# Designing a minibinder against BtrV

The target was BtrV, a putative anti-sigma factor antagonist from Bordetella bronchiseptica. The site was a mostly helical surface, with a serine-rich edge and several basic side chains bordering a hydrophobic patch.

Target sequence: MKLTMDKIDGMLIACLQGVVNSANAEQLEAELAAQVDKGERRVVLDLGRLDYISSAGLRVVLLVAKQLRQVQGELVLCELKPHVREVFEISGFLSIFPVANSREAAAAAFKTALPR

Starting binder, 93 residues: SEREREERIARRAARLADRLDALRGAESPEERERFARAFVEELRSYPPSERQRIGDQVDEREEESFREGGEPPGAIPILALFALVQLEDLAEQ

All structures and binding effects described here were computed by a prediction model, not measured at the bench. Each mutant was made from, and compared with, the best design up to that point, called the reference. Target residues are always identified as such; all others belong to the binder.

## Helix 4 and the hydrophobic patch

The first mutant combined L79Q, Q86Y, L87R and A91L, and predicted binding was greatly improved. The starting design had no reliable docked position, whereas helix 4 now lay along the site. Q79 hydrogen-bonded to the backbone of target I53 and rested against target S54, S55, L58 and V87, while Y86 met target S55 and R59. R87 lay against target L62, G92 and I96 and bonded to the backbone of target S91 and G92. L91 reached target L62, K66 and R69.

Glutamine and arginine can both pack along their length and hydrogen-bond at the tip, which may have fixed the helix in a way leucine could not. No swap was tested alone, and all four entered the new reference.

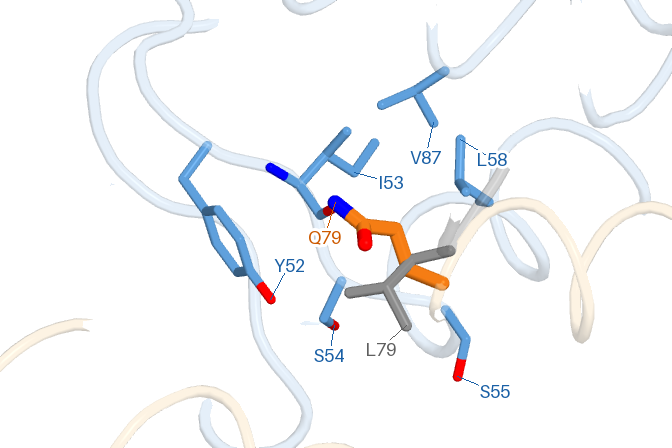
L79Q with target I53, S54, S55, L58 and V87, showing the old side chain in gray, the new in orange and target residues in blue. These views use one predicted model apiece and draw its polar contacts as dashes; some don't hold up in repeat predictions, and the text doesn't count them.

## Helix 3 and the serine-rich edge

With D59N, E60S, A80I and L81I, the modelled interface deteriorated sharply, leaving no dependable pose. On helix 3, D59 had hydrogen-bonded to target S54 and S55 and the backbone of target S55 and A56. On helix 4, A80 had fitted against target V87 and I90. E60 and L81 had only grazed the target, so the lost charge at 59 and the added bulk at 80 were the likelier causes.

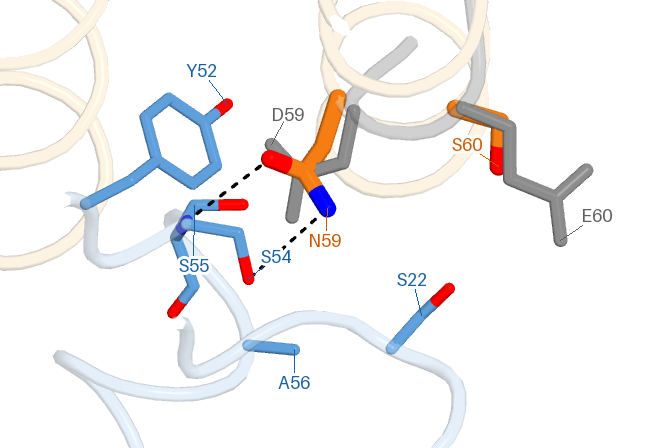
D59N and E60S beside target S22, S54, S55 and A56.

D59E, E60A and L84E made the design slightly more likely to bind, by the model. E59 kept the negative charge and bonded to the side chain and backbone of target S55. A60 had no steady contact, and E84 touched target S91 as leucine had. Elsewhere, R87 gained target F93 while E63 lost target N21. These trades did not single out a cause, but all three swaps were carried forward.

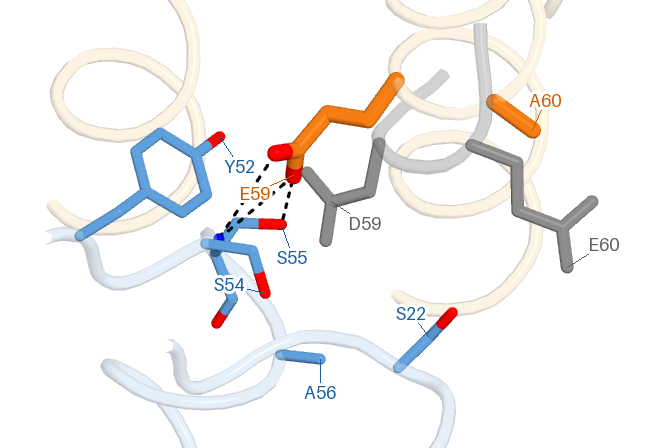
D59E and E60A beside target S22, S54, S55 and A56.

Predicted binding was essentially unchanged by R53A, E62M and I78Q. Positions 53 and 62 had no steady target contact before or after, and Q78 merely brushed target Y52. New hydrogen bonds from E59 and E63 to the target backbone brought no evident benefit, and the reference stayed.

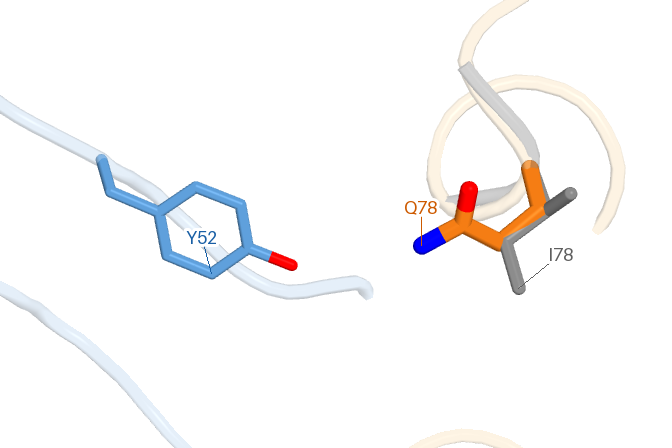
I78Q next to target Y52.

L43F, G55A and E62M were predicted to stabilize the complex. The contacts did not explain why: F43 on helix 2 and M62 had no steady target partner, A55 only grazed target S55, and Q52 lost its packing against target R59. Alanine favors a helix more than glycine does, so a steadier helix 3 was one possibility. This mutant became the reference.

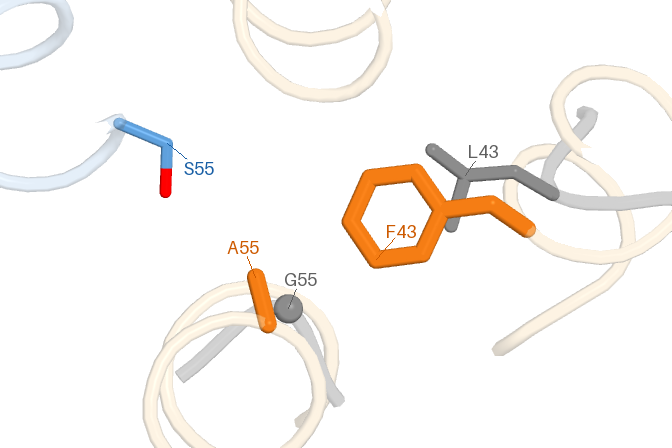
G55A and L43F, with target S55.

## The middle of helix 4 and its neighbors

After E59L, I76Y, A80L and R87V, the design was far less likely to bind, by the model, and could not be placed reliably. Leucine could not reproduce the bonds from E59 to target S55, nor valine the bond from R87 to the backbone of target S91. Loop residue I76 and helix residue A80, both previously against target I90, also grew and may have crowded it.

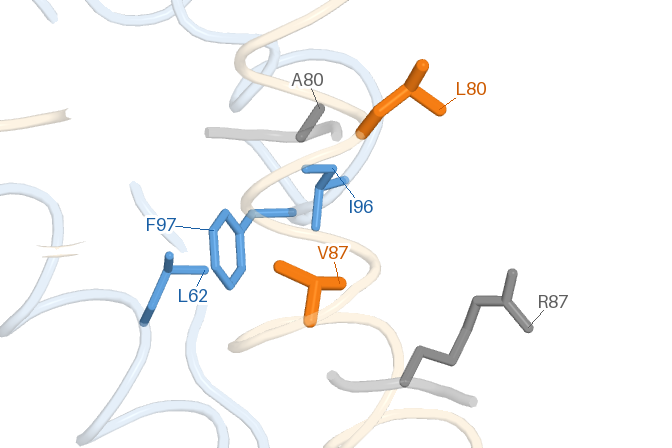
R87V and A80L with target L62, I96 and F97, the old binder overlaid on the new pose.

E63L, A80I, E84F and R87K greatly reduced predicted binding, and no convincing pose remained. E63 and E84 had been marginal contacts, whereas A80 had nestled against target V87, I90 and S91. Isoleucine may have been too large there, and lysine kept the charge at 87 without arginine's broad hydrogen-bonding head.

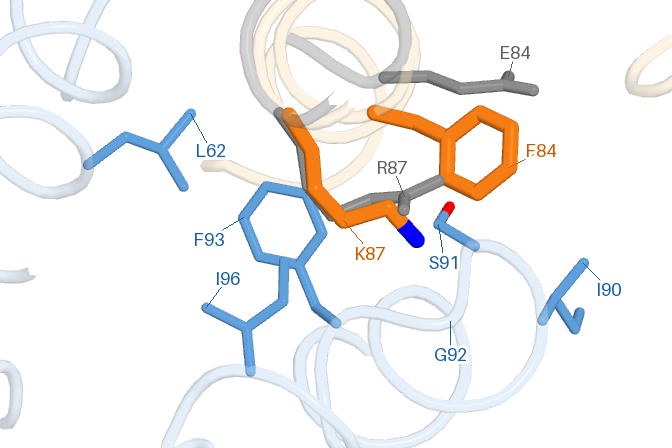
R87K and E84F among target L62, I90, S91, F93 and I96.

The set Q52E, A80V, A83G and Q93R was predicted to destabilize the complex severely. The binder shifted, position 52 lost its hydrogen bond to target R59, and neither V80 nor G83 held a steady contact; A83 had touched target L58 and F93. R93 also brought a positive charge near target R69. As I76 and P77 lost contacts too, valine may have lifted this stretch off the surface.

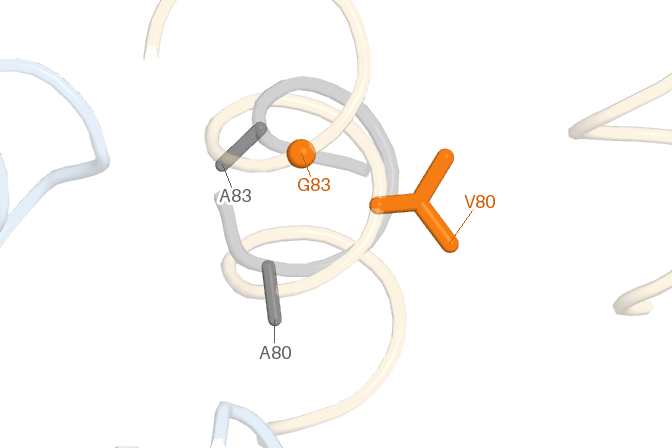
A80V and A83G, the old binder overlaid on the new pose, with no target residue near enough to draw.

## Hydrogen bonds on either side of the patch

The modelled interface deteriorated with Q79L, E84I and Y86F. F86 kept tyrosine's partners, target S55 and R59, and I84 touched target S91. L79, however, lost both the bond to the backbone of target I53 and the contact with target L58. That made it the leading suspect, since leucine has no polar tip to offer a backbone group.

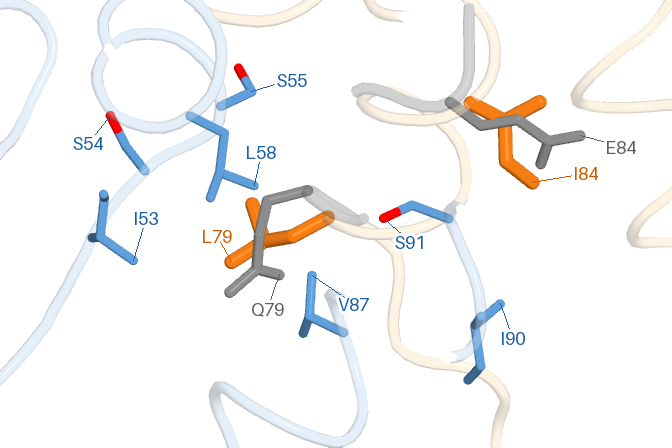
Q79L and E84I with target I53, L58, V87 and S91.

M62V, E84L, R87Y and L90F reduced predicted binding slightly. Y87 stayed against target G92, F93 and I96 and bonded to target S95, but gave up target L62 and the bond to the backbone of target S91. F90 kept target L62 and exchanged target L63 for target K66, R69 and I96. The aromatic rings seemed to replace much of what was lost, but the swaps were not kept.

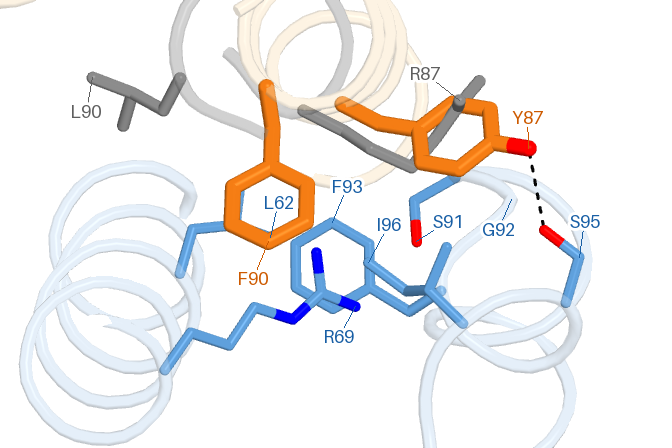
R87Y and L90F with target L62, R69, F93, S95 and I96.

Q52E, Q79L, Y86L and R87V together left the design much less likely to bind, by the model. It had no settled pose. The replaced side chains had supplied hydrogen bonds to target R59 and to the backbone of target I53 and S91, so the binder had plausibly lost its hold on both sides of the patch.

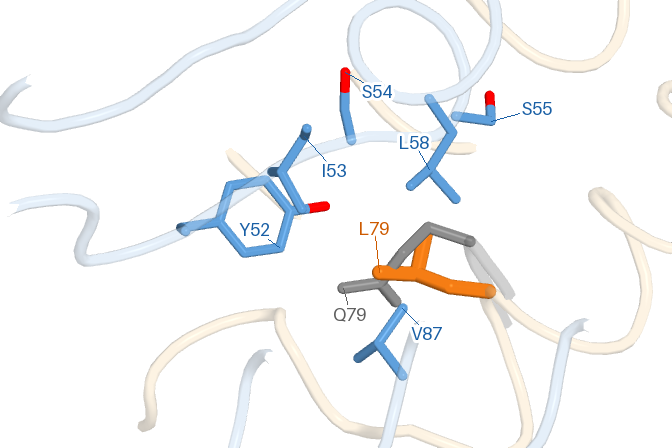
Q79L near target I53, S54, S55, L58 and V87.

With E59D, Y86Q and R87L, predicted binding was greatly reduced. The pose moved, although D59 still bonded to target S55. Q86 only skimmed the surface, and L87 retained arginine's packing partners but not its bond to the backbone of target S91. This suggested that hydrophobic contact alone was insufficient at 87, though the other swaps may have contributed.

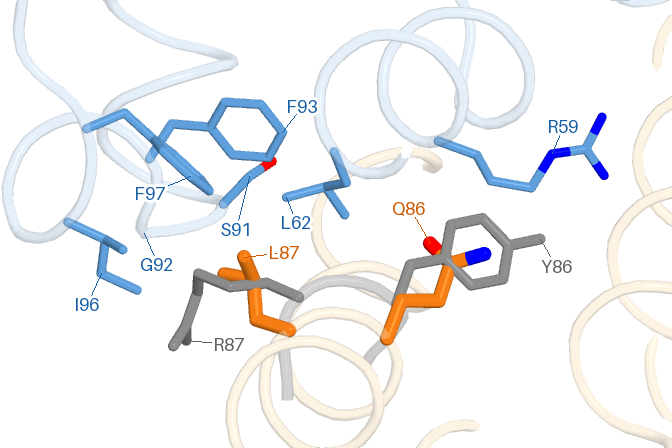
R87L and Y86Q with target R59, L62, S91, F93 and I96.

E59D, Q79L and E84L were predicted to destabilize the complex strongly. L79 touched only target S54 and V87, without the backbone bond, and loop residues I76 and P77 lost their packing. D59 and L84 had both been present in an earlier, well-docked reference, which pointed toward Q79L without explaining why this loss exceeded that of the Q79L, E84I and Y86F mutant.

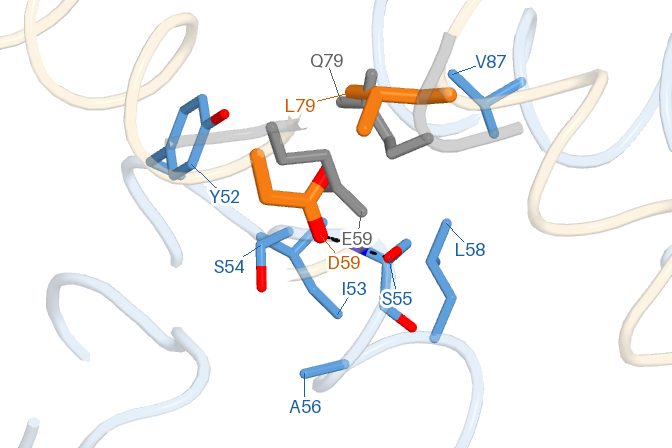
Q79L and E59D with target I53, S54, S55, A56 and V87.

The modelled interface deteriorated badly on introducing Q79A, A83S, Y86L and E88A. A79 reached only target S54, S83 and L86 made glancing contacts, and position 88 still had no steady partner. A80 also lost target V87. Shortening the side chain at 79 probably removed packing as well as a polar anchor.

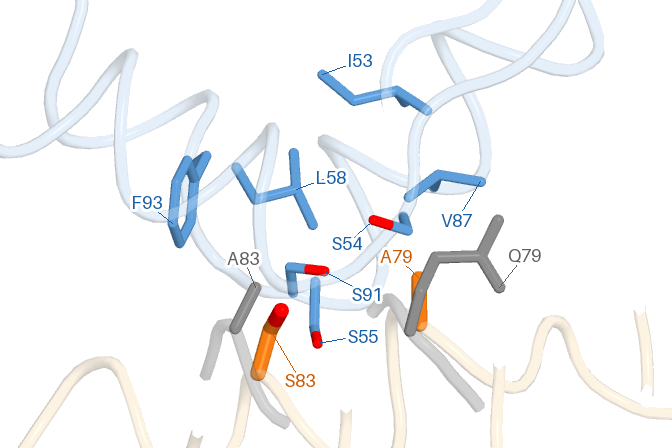
Q79A and A83S with target I53, S54, L58, S91 and F93.

Q79I, A80W, F82S and R87W made binding far less likely, by the model, which found no trustworthy placement. The side chains that had bonded to the backbone of target I53 and S91 were gone, as was the F82 ring that had leaned on target S55. Tryptophan was also unlikely to fit where alanine had sat.

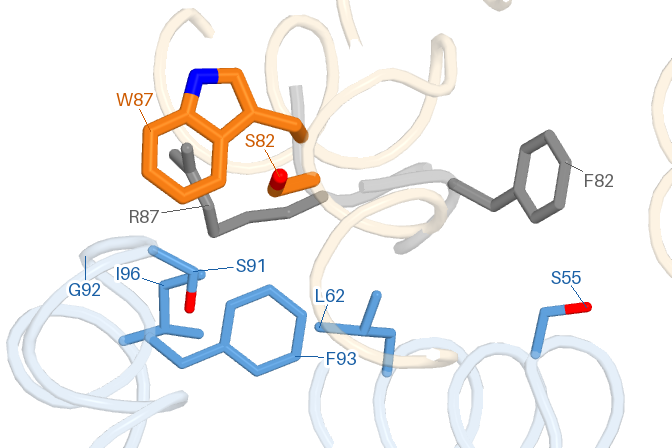
R87W and F82S with target S55, L62, S91, F93 and I96.

## Along the contact face of helix 4

Predicted binding was sharply reduced by I76L, A80T and L90E. L76 still met target I90, and T80 kept target V87 and I90 but not target S91. E90 formed salt bridges with target R59 and K66 while remaining against target L62 and L63. Meanwhile A83 lost target F93, R87 lost target L62 and L91 lost target K66. A charge beside leucines, or a branched residue at 80, may have cost more than the salt bridges returned.

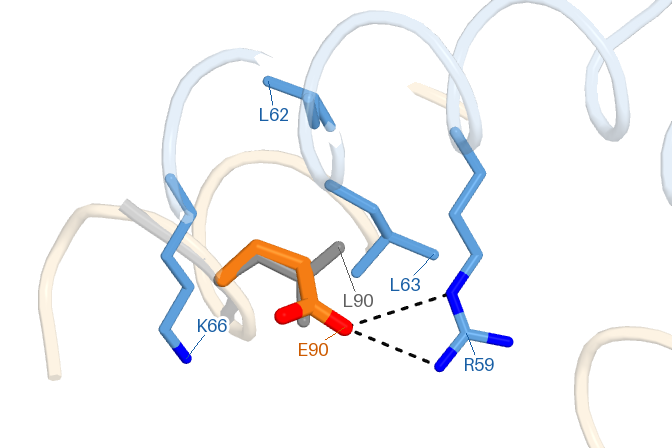
L90E with target R59, L62, L63 and K66.

G69S, A83G and Y86L left predicted binding about the same, and the reference was retained. S69 had no steady contact, while G83 and L86 replaced firm packing with light touches. This tolerance suggested that A83G and Y86L had not, by themselves, caused the large losses in earlier mutants containing them.

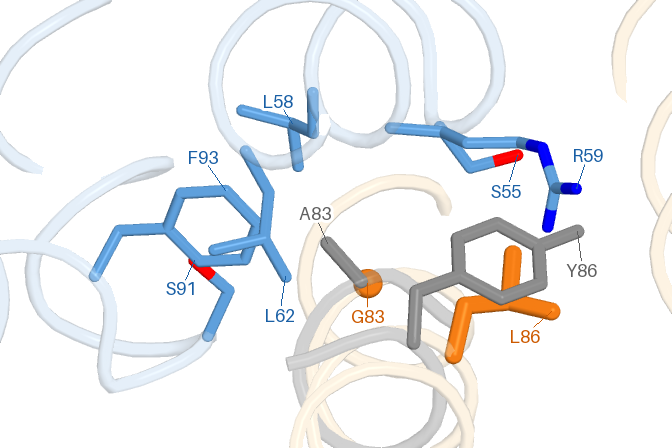
A83G and Y86L with target S55, L58, R59 and F93.

E59M, A83I, E84W and R87Y were predicted to destabilize the complex greatly, and docking became uncertain. Methionine removed the carboxylate that had bonded to target S55, and isoleucine added bulk where A83 had met target L58 and F93. R87Y had appeared in a mutant with only a slight loss, so these swaps or the large W84 were more plausible causes.

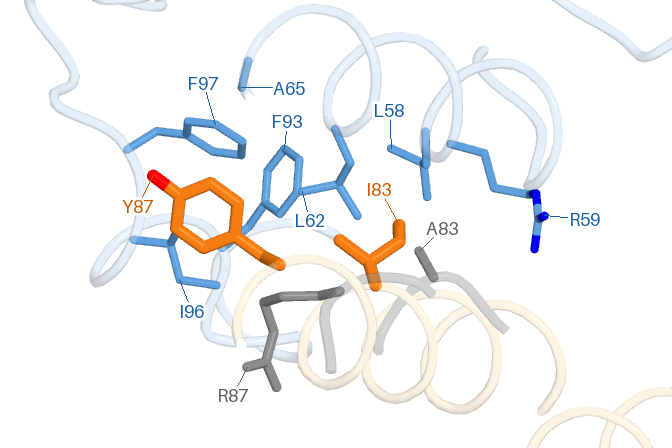
R87Y and A83I with target L58, L62, F93 and I96.

With E59N, Q79H and R87T, the modelled interface deteriorated severely and no reliable pose emerged. The replaced residues had bonded to the backbone of target S55, I53 and S91, respectively. All the replacements were polar, suggesting that reach, geometry or charge mattered beyond polarity alone.

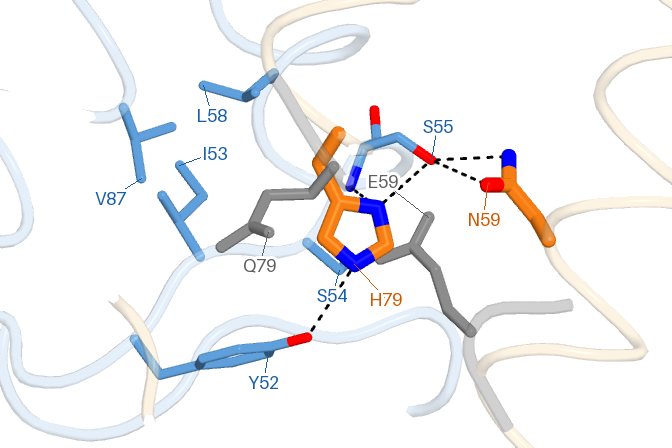
Q79H and E59N with target I53, S54, S55, L58 and V87.

## The whole interface

The best design overall came from the fifth mutant and was far more likely to bind, by the model, than the start. It carried L43F, G55A, D59E, E60A, E62M, L79Q, L84E, Q86Y, L87R and A91L, and its interface was predicted with confidence.

Final sequence: SEREREERIARRAARLADRLDALRGAESPEERERFARAFVEEFRSYPPSERQRIADQVEARMEESFREGGEPPGAIPIQALFAEVYREDLLEQ

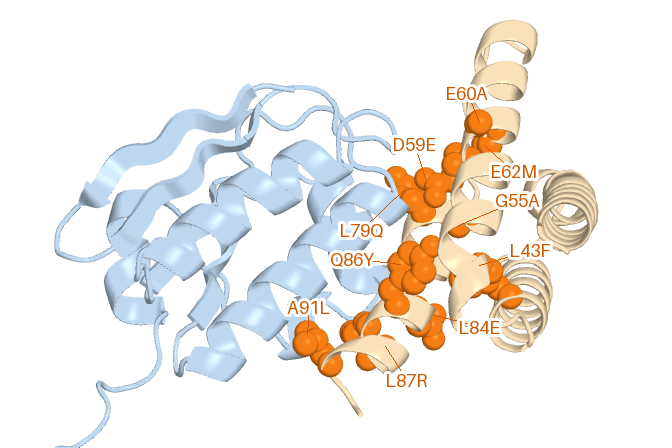
The final complex, with the target pale blue, the binder pale orange and side chains differing from the start as orange spheres.

Because swaps always came in groups, the preferences at single positions remained inferences. The predictions favored a helix laid across the hydrophobic patch and held by hydrogen bonds to the target backbone: glutamine at binder position 79 for target I53, arginine at 87 for target S91 and, from helix 3, an acidic residue at 59 for target S55. They favored alanine at 80 and a small residue at 83, with I76 and P77 covering target I90 and leucines at 90 and 91 covering target L62. Positions 84 and 86 appeared more forgiving.

The choices to avoid, by the model, were anything larger than alanine at 80, replacing glutamine at 79, an uncharged residue at 59, a short or purely aliphatic side chain at 87, and possibly a charge at 90, even one that formed salt bridges.